# Shaping an antibody against a Striga cysteine proteinase inhibitor

The target is cysteine proteinase inhibitor 8 from Striga asiatica, or possibly one domain of it: MSCCGSSSSCSVGSSGRVPWKPILKPRDSKVVGFGKFAASEYSKTMASNNEYLDFKSVTQGATRQVGSRLYVWIEIRARDLGHGGSTDRWRMDLYEEGGEKYLTSATKINN

The starting binder is an antibody Fv: VH: QVQLVESGPALVKPTQTLTLTCSFSGFSLSSDGYSVSWIRQPPGKALEWLALIENNDYKSYSSSLKTRLTISKDTSKSQVVLTMTNMDPVDTATYYCARLPSSFAIDDDDGDLWGRGTLVTVSS VL: QPVLTQPPSASGTPGQRVTISCSGSSSNSGRYLVSWYQQVPGTAPKLLIYGDSERPSGVPDRFSGSKSATSASLAISGLQSEDEADYYCAARGPRYRQPIVFGGGTKLTVL

Computed backbone of the complex, before any changes:
């Protein structure tokens, strides 16, 4: 078990990462913008597989600023129009740097 | 606990098709959002990435080897399978399967996980 | 896909700081996300750095990564005898689902 109060070698100190900050307002226009970007980028890369995400909303997420790079993960609700399915939840990972956004991961959540 | 183990033939003749299986435990591709890659290393030479498969069945291949490679998964058996056609002596290598980081928003364990590798010798 | 060039060897004495470079062959090399791997002879590789400069849990902070527009660098401060290993950079384009490329590797000798 880690001990942070008594040792410089404590595992919390060695993990010294900038912590994730929860997104408190998932309906904020900037956060919705991340969700729309993620669904759009996924659709562009998966068009050959007939997958087109129709973005609905952001339900939760968090951000982490590391230098000039803002890391973002969000859970979105979206429907795959190419397969006619119901709205599903998706985990989307992306970052913003230099005024541009980059999608790095997209995972359909199976619950 | 969490591990990956490669299995397949130690010896393959030229022109034959190699089939390698990565068996993993302690995580699931379909429910945990991980991906699995295959990487090879000829004796004394550099690592070469071959292919990956993601939990949603998305597949990506080395551009130079893509016509020879097929990757698939069987989630019920916790296995990922790589096939490589038309084997040649230059394909002699240790073959690894690995779970490499796929995102920046990760669980408690944000590192990688590798199998021990399996040596495949291609010789007539 | 970029070709990643590393020096074939590097050396240092215990306590020194050594750096290992990784440069790409294309004009888009600065847009790739870089990871660094350590491989002790006879073992599988181990991730040291991902996302250009982030350390996974358990990797000491004497390992650090940086990247400029044209190259990436792994720095090892306080060099120790167990750092003698092969080091590989790897790159993946920042767009979703780009392939992975490894560099040629650098053999680090601790004198």
């Amino acid at each position: 078990m880690s001990c942070c109060g008594s040792s410089s070698s404590c595992s919390v100190g060695s993990s010294g990462r900038v912590p994730w900050k929860p997104i408190l307002k998932p309906r904020d226009s900037k956060v919705v913008g991340f969700g729309k970007f993620a669904a759009s980028e996924y659709s562009k890369t998966m068009a050959s597989n007939n997958e087109y995400l129709d973005f609905k909303s952001v339900t939760q997420g968090a951000t982490r600023q590391v230098g000039s790079r803002l890391y973002v993960w969000i859970e979105i609700r979206a429907r795959d129009l190419g397969h006619g399915g119901s709205t599903d939840r998706w985990r989307m990972d992306l970052y913003e740097e230099g005024g541009e956004k980059y999608l790095t991961s997209a995972t359909k959540i199976n619950n | 606990q969490v591990q990956l183990v490669e299995s397949g033939p130690a010896l393959v003749k030229p022109t034959q098709t190699l089939t390698l299986t990565c068996s993993f435990s302690g995580f699931s591709l379909s429910s945990d959002g991980y991906s699995v890659s295959w990487i090879r290393q000829p004796p004394g030479k550099a690592l070469e990435w071959l292919a990956l498969i993601e939990n949603n069945d998305y597949k990506s291949y080395s551009s130079s080897l893509k016509t020879r490679l097929t990757i698939s998964k069987d989630t019920s058996k916790s296995q990922v399978v790589l096939t490589m056609t038309n084997m040649d002596p230059v394909d002699t290598a240790t073959y690894y399967c690995a779970r490499l980081p796929s995102s920046f928003a990760i669980d408690d364990d944000d590192g990688d996980l590798w199998g021990r590798g399996t040596l495949v010798t291609v010789s007539s | 896909q970029p070709v990643l060039t590393q020096p074939p060897s590097a050396s240092g004495t215990p306590g020194q700081r050594v750096t290992i470079s990784c440069s790409g062959s294309s004009s888009n090399s600065g847009r790739y996300l870089v990871s660094w791997y350590q491989q002790v002879p006879g073992t599988a590789p181990k991730l040291l750095i991902y996302g250009d400069s982030e350390r996974p849990s358990g990797v000491p902070d004497r390992f650090s990564g940086s990247k400029s527009a044209t190259s990436a660098s792994l720095a090892i401060s306080g060099l120790q005898s167990e750092d003698e290993a092969d080091y590989y950079c790897a790159a993946r384009g920042p767009r979703y689902r780009q392939p992975i490329v490894f560099g040629g590797g650098t053999k680090l000798t601790v004198l």

The site spans a helix (Tyr42, Thr45, Met46), loop residues such as Arg17 and Trp20, and strands bearing Arg64, Val66, Arg69, Tyr71, Arg91, Asp93, Tyr95 and Tyr102 through Thr107. Binder residues are marked VH or VL and numbered sequentially along each chain; unmarked residues are the target's.

All structures and binding effects here come from computation, not experiment. Each variant is built on the incumbent, the best design so far, and compared with it.

## Variant 1

VH Ser102 to Val with VL Glu54 to Ala is predicted to be severely damaging. VH Ser102, in CDR-H3, only grazes Thr104 and Ser105, whereas VL Glu54, in CDR-L2, forms a salt bridge with Arg64 and rests against Val66. The variant cannot be placed reliably, so blaming the missing carboxylate is an inference. The starting design remains the incumbent.

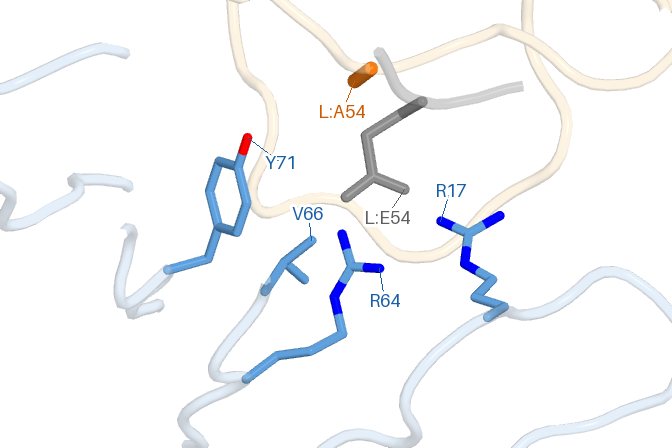
VL Glu54 to Ala near Arg17, Arg64, Val66 and Tyr71, with the old side chain gray, the new one orange and target residues blue. The close-ups each come from a single predicted structure, whose polar contacts are dashed; the description keeps to bonds found in a majority of the models.

## Variant 2

VH Asp108 to Thr with VL Tyr96 to Phe outperforms the incumbent in silico. In CDR-L3, VL Phe96 keeps tyrosine's packing against Tyr42, Thr45 and Leu103 through Ala106, without its hydrogen bonds to the Leu103 and Ala106 backbone. The ring thus seems to matter more than the hydroxyl. VH 108, in CDR-H3, has no lasting contact either way, while VL Tyr50 gains a hydrogen bond to Arg17. Both changes carry forward, their contributions unseparated.

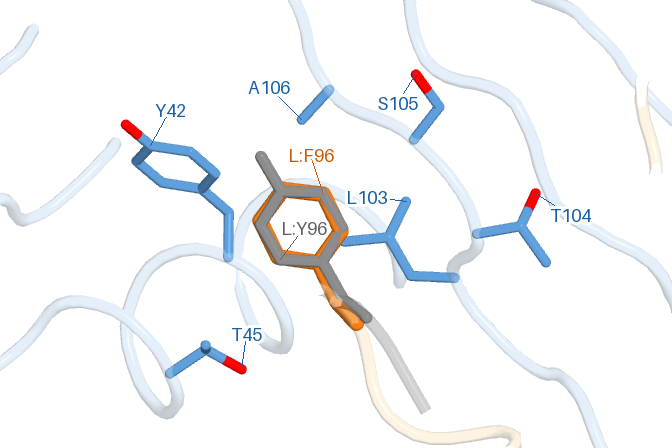
VL Tyr96 to Phe among Tyr42, Thr45 and Leu103 through Ala106.

## Variant 3

With VL Glu54 to Asp and VL Arg97 to Lys, the design is predicted to bind much more weakly. VL Asp54 still pairs with Arg64, and VL Lys97, in CDR-L3, still lies against Met46, but the binder shifts. Shorter side chains may hold these contacts only by moving the whole interface. Neither change is kept.

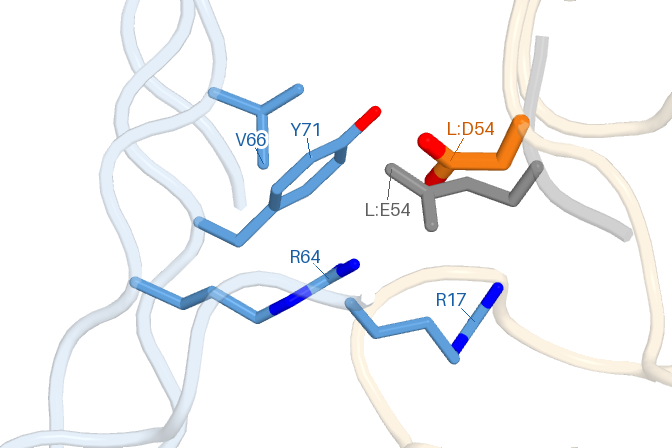
VL Glu54 to Asp near Arg17, Arg64, Val66 and Tyr71.

## Variant 4

VL Phe96 back to Tyr, plus VL Arg97 to Gln, underperforms in silico. The tyrosine bonds backbone to backbone with Leu103 and reaches Met46, but leaves Thr104. Glutamine only brushes Thr45 and Met46, perhaps lacking the length that lets arginine lie along the methionine. The incumbent stands.

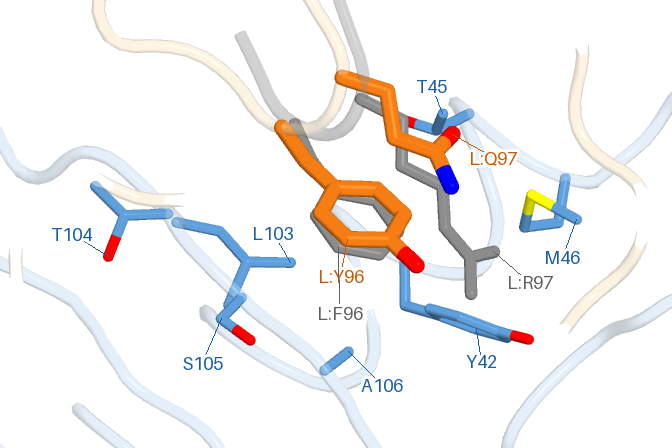
VL Phe96 to Tyr and VL Arg97 to Gln beside Tyr42, Thr45, Met46 and Leu103 through Ala106.

## Variant 5

VH Ser102 to Arg with VL Arg55 to Thr is predicted to be tolerated, with essentially no change. VH Arg102 gains a salt bridge to Asp93 and a hydrogen bond to Thr107, but approaches the positive Arg91, which may cancel the benefit. In CDR-L2, a glancing contact with Arg17 becomes a backbone hydrogen bond from VL Thr55. The pair is not adopted.

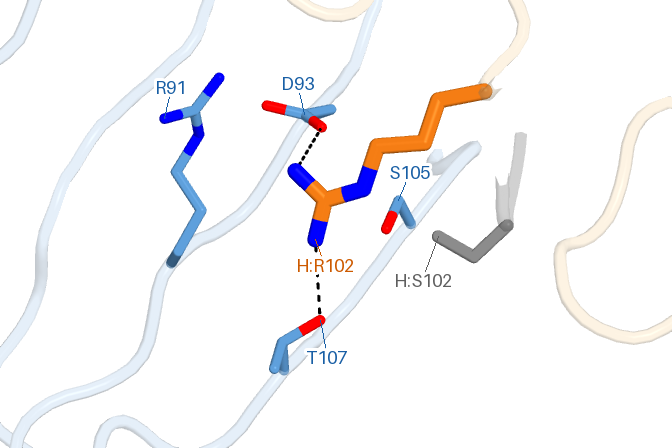
VH Ser102 to Arg near Arg91, Asp93, Ser105 and Thr107, with the old binder overlaid on the new pose.

## Variant 6

VL Tyr32 to Pro, alone, is predicted to be advantageous. Neither residue at this CDR-L1 position touches the target steadily. VH Ser103 gains a hydrogen bond to Asp93, but so it does in variant 3, so the contacts explain little. Proline may stiffen the loop in a useful shape. This becomes the incumbent.

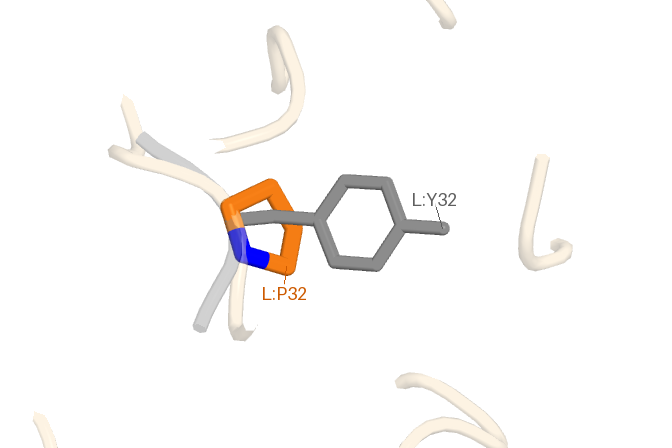
VL Tyr32 to Pro, with no target residue near enough to draw.

## Variant 7

Combining VL Glu54 to Leu with VL Phe96 to Trp makes the design far less likely to bind, by the model. Leucine packs against Val66 and Tyr71 but cannot pair with Arg64. Tryptophan, possibly too bulky, retains only Tyr42 and Ala106. The binder moves, losing the hydrogen bonds from VL Tyr50 to Arg17 and VL Gly51 to Arg69. Both changes are dropped.

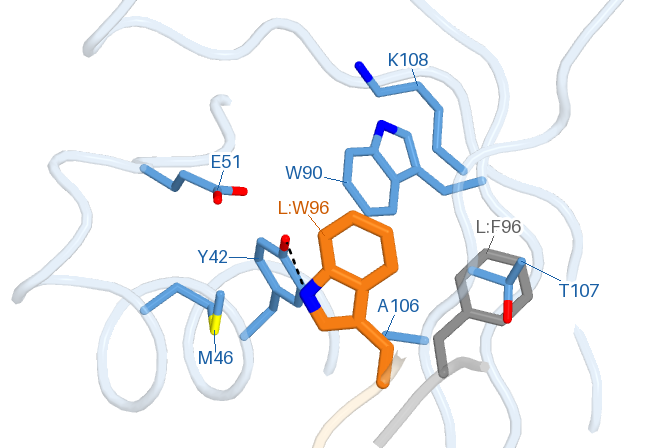
VL Phe96 to Trp near Tyr42, Met46 and Ala106, with the old binder overlaid on the new pose.

## Variant 8

VH Phe104 to Glu with VL Pro94 to Met underperforms badly in silico. The CDR-H3 phenylalanine covers Tyr71, Asp93, Tyr95 and Thr104; glutamate merely skims Trp20 and Tyr71, and a negative charge probably suits the neighborhood of Asp93 poorly. In CDR-L3, VL Met94 trades Tyr102 for Leu103 as the pose moves. The incumbent is retained.

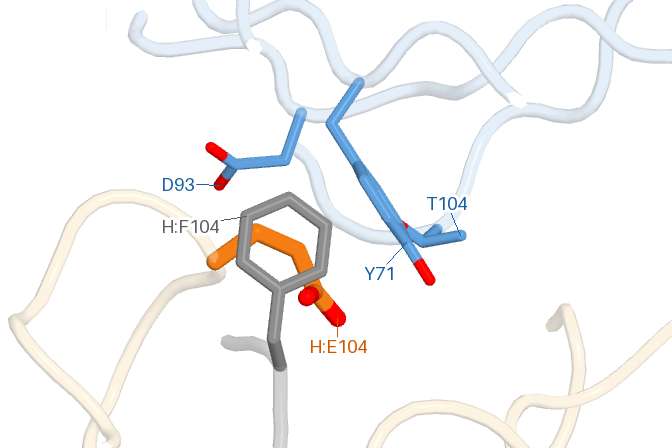
VH Phe104 to Glu near Tyr71, Asp93 and Thr104, with the old binder overlaid on the new pose.

## Variant 9

VH Thr108 to Trp with VL Arg97 to Phe is predicted to bind far more weakly. VH Trp108 finds no stable partner, and VL Phe97 preserves the Met46 contact. The binder nevertheless shifts, and VH Phe104 leaves Tyr71. The added bulk may be responsible, though the local contacts do not show how. Neither change survives.

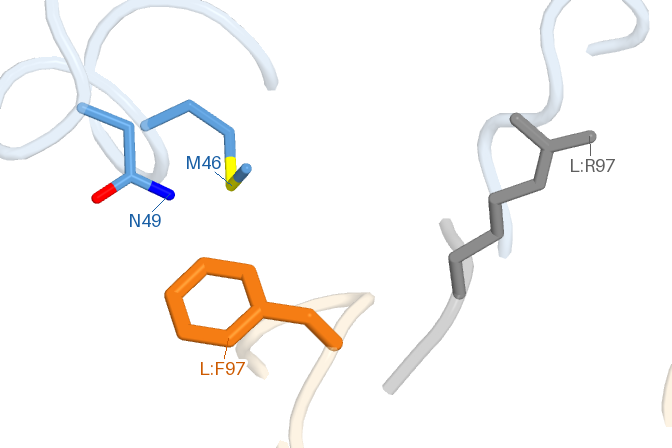
VL Arg97 to Phe near Met46 and Asn49, with the old binder overlaid on the new pose.

## Variant 10

VH Asp109 to Asn with VL Leu33 to Gly is predicted to be highly damaging. VH Asn109, in CDR-H3, gains a hydrogen bond to Arg17, while VL Tyr50 loses its own. In CDR-L1, glycine removes the side chain that rests on Tyr95, plausibly loosening the fit: the VL Gly51 bond to Arg69 and VL Arg97 packing on Met46 also vanish. The incumbent stays.

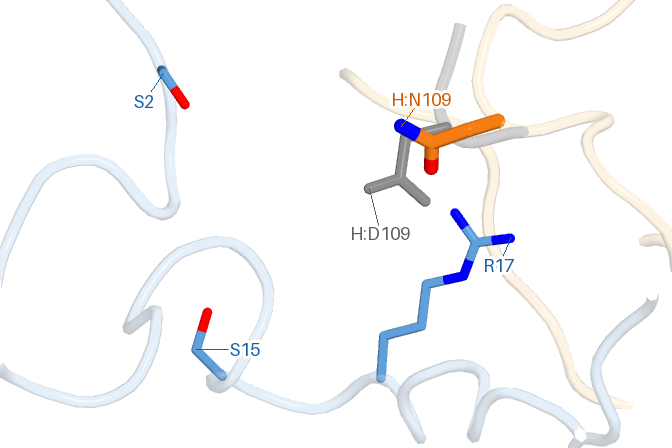
VH Asp109 to Asn near Ser2, Ser15 and Arg17.

## Variant 11

The design with VL Arg31 to Tyr and VL Phe96 to Val is less likely to bind, by the model. Tyrosine removes a CDR-L1 positive charge near Arg69 but makes no steady contact. Valine, probably too small, loses Thr45, Thr104 and the backbone bond to Leu103. The pose shifts and VL Pro94 leaves Tyr102. The pair is set aside.

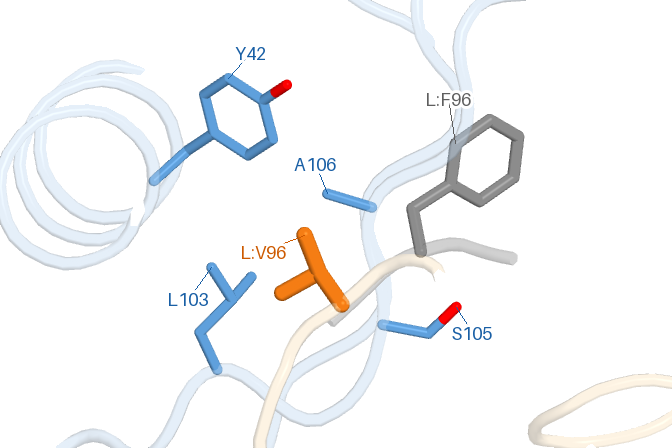
VL Phe96 to Val near Tyr42, Leu103, Ser105 and Ala106, with the old binder overlaid on the new pose.

## Variant 12

VH Asn56 to Ser with VL Pro94 to Val is predicted to bind more tightly. Serine gives up a faint CDR-H2 contact with Ala106, while valine, compact and nonpolar like proline, stays on Tyr102. The binder resettles: VH Ala105 packs against Thr104, VH Phe104 leaves Tyr71 and Thr104, and VH Ser103 releases Asp93. These exchanges do not clearly explain the gain. Both changes join the incumbent.

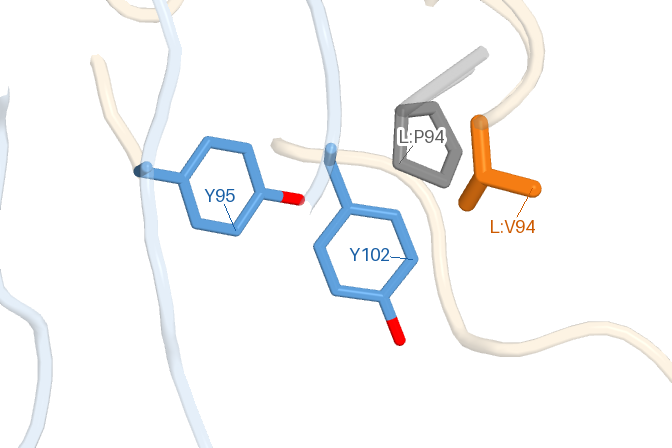
VL Pro94 to Val beside Tyr95 and Tyr102.

## Variant 13

VL Leu33 to Trp with VL Glu54 to Asp falls far behind in silico. No reliable pose emerges, so the new contacts are unknown. Tryptophan might crowd Tyr95, where leucine fits, and aspartate may be too short to reach both Arg64 and Val66. Neither is kept.

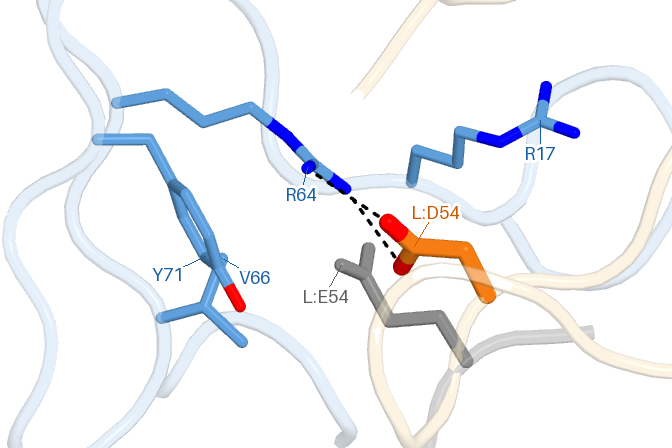
VL Glu54 to Asp beside Arg17, Arg64, Val66 and Tyr71.

## Variant 14

VL Glu54 to Gln with VL Ser57 to Val is much less likely to bind, by the model. Glutamine hydrogen-bonds to Arg64 and Tyr71 but loses the salt bridge and the Val66 packing. VL 57, in CDR-L2, only grazes Arg17 either way, so the lost charge is the likelier cause. The incumbent holds.

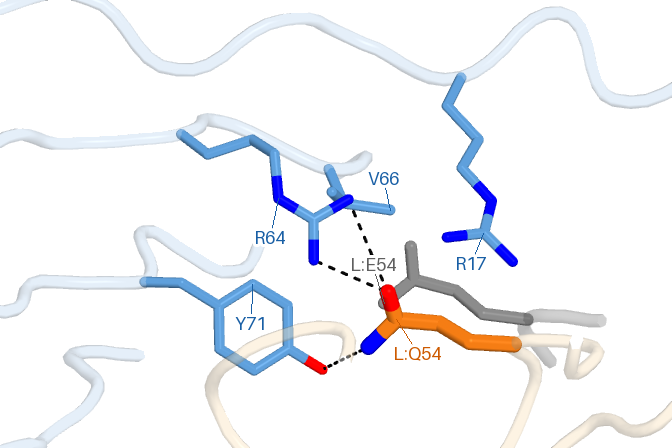
VL Glu54 to Gln near Arg17, Arg64, Val66 and Tyr71.

## Variant 15

VL Gly30 to Arg with VL Glu54 to Asp is predicted to be damaging. In CDR-L1, arginine loses glycine's light touch on Tyr102 and gains no steady partner. Aspartate keeps the Arg64 salt bridge but misses Val66, suggesting that length matters alongside charge. The incumbent is unchanged.

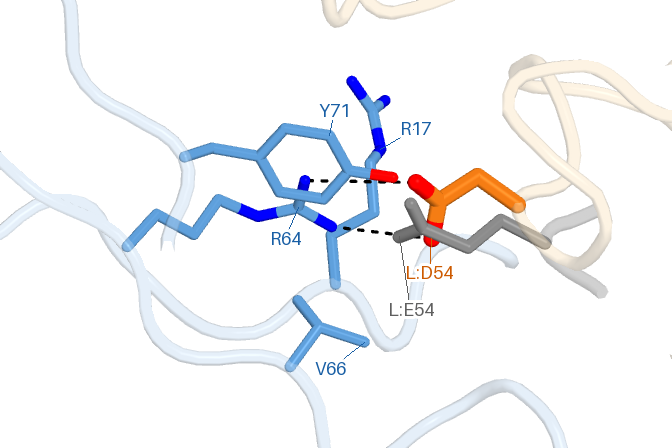
VL Glu54 to Asp with Arg17, Arg64, Val66 and Tyr71.

## What the target wants

The best design is variant 12, carrying VH Asn56 to Ser, VH Asp108 to Thr, VL Tyr32 to Pro, VL Pro94 to Val and VL Tyr96 to Phe. It far outperforms the start in silico, with moderate confidence in its modelled interface.

Its sequence is: VH: QVQLVESGPALVKPTQTLTLTCSFSGFSLSSDGYSVSWIRQPPGKALEWLALIENSDYKSYSSSLKTRLTISKDTSKSQVVLTMTNMDPVDTATYYCARLPSSFAIDTDDGDLWGRGTLVTVSS VL: QPVLTQPPSASGTPGQRVTISCSGSSSNSGRPLVSWYQQVPGTAPKLLIYGDSERPSGVPDRFSGSKSATSASLAISGLQSEDEADYYCAARGVRFRQPIVFGGGTKLTVL

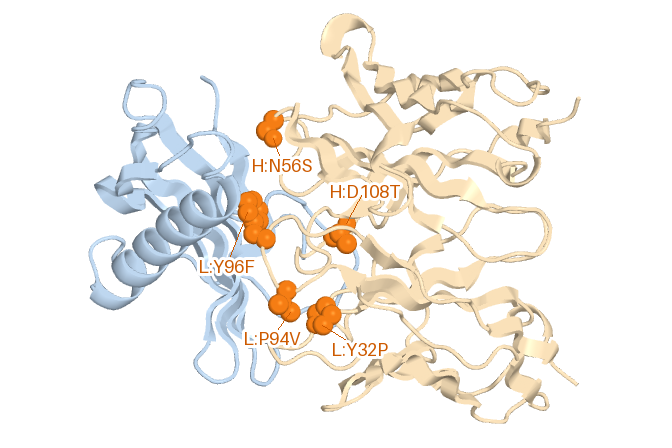
The final complex, with the target pale blue, the binder pale orange and side chains differing from the start as orange spheres.

The predictions favor acidic partners for the target's arginines: VL Glu54 for Arg64, VL Asp52 for Arg69, VH Asp32 for Arg91, and VH Asp107 and VH Asp109 for Arg17. Of these, VL Glu54 has the strongest support, since every variant replacing it underperforms, although each also carries a second change.

They also favor closely sized packing: phenylalanine at VL 96 between the helix and strand, leucine at VL 33 on Tyr95, a compact nonpolar residue at VL 94 on Tyr102, and arginine at VL 97 joining VH Tyr58 on Met46. Proline at VL 32 appears to help indirectly.

With the caveat that most changes come in pairs, the predictions argue against shortening or neutralizing VL Glu54, making VL 33 or VL 96 much larger or smaller, replacing VL Arg97, and putting an acid at VH 104.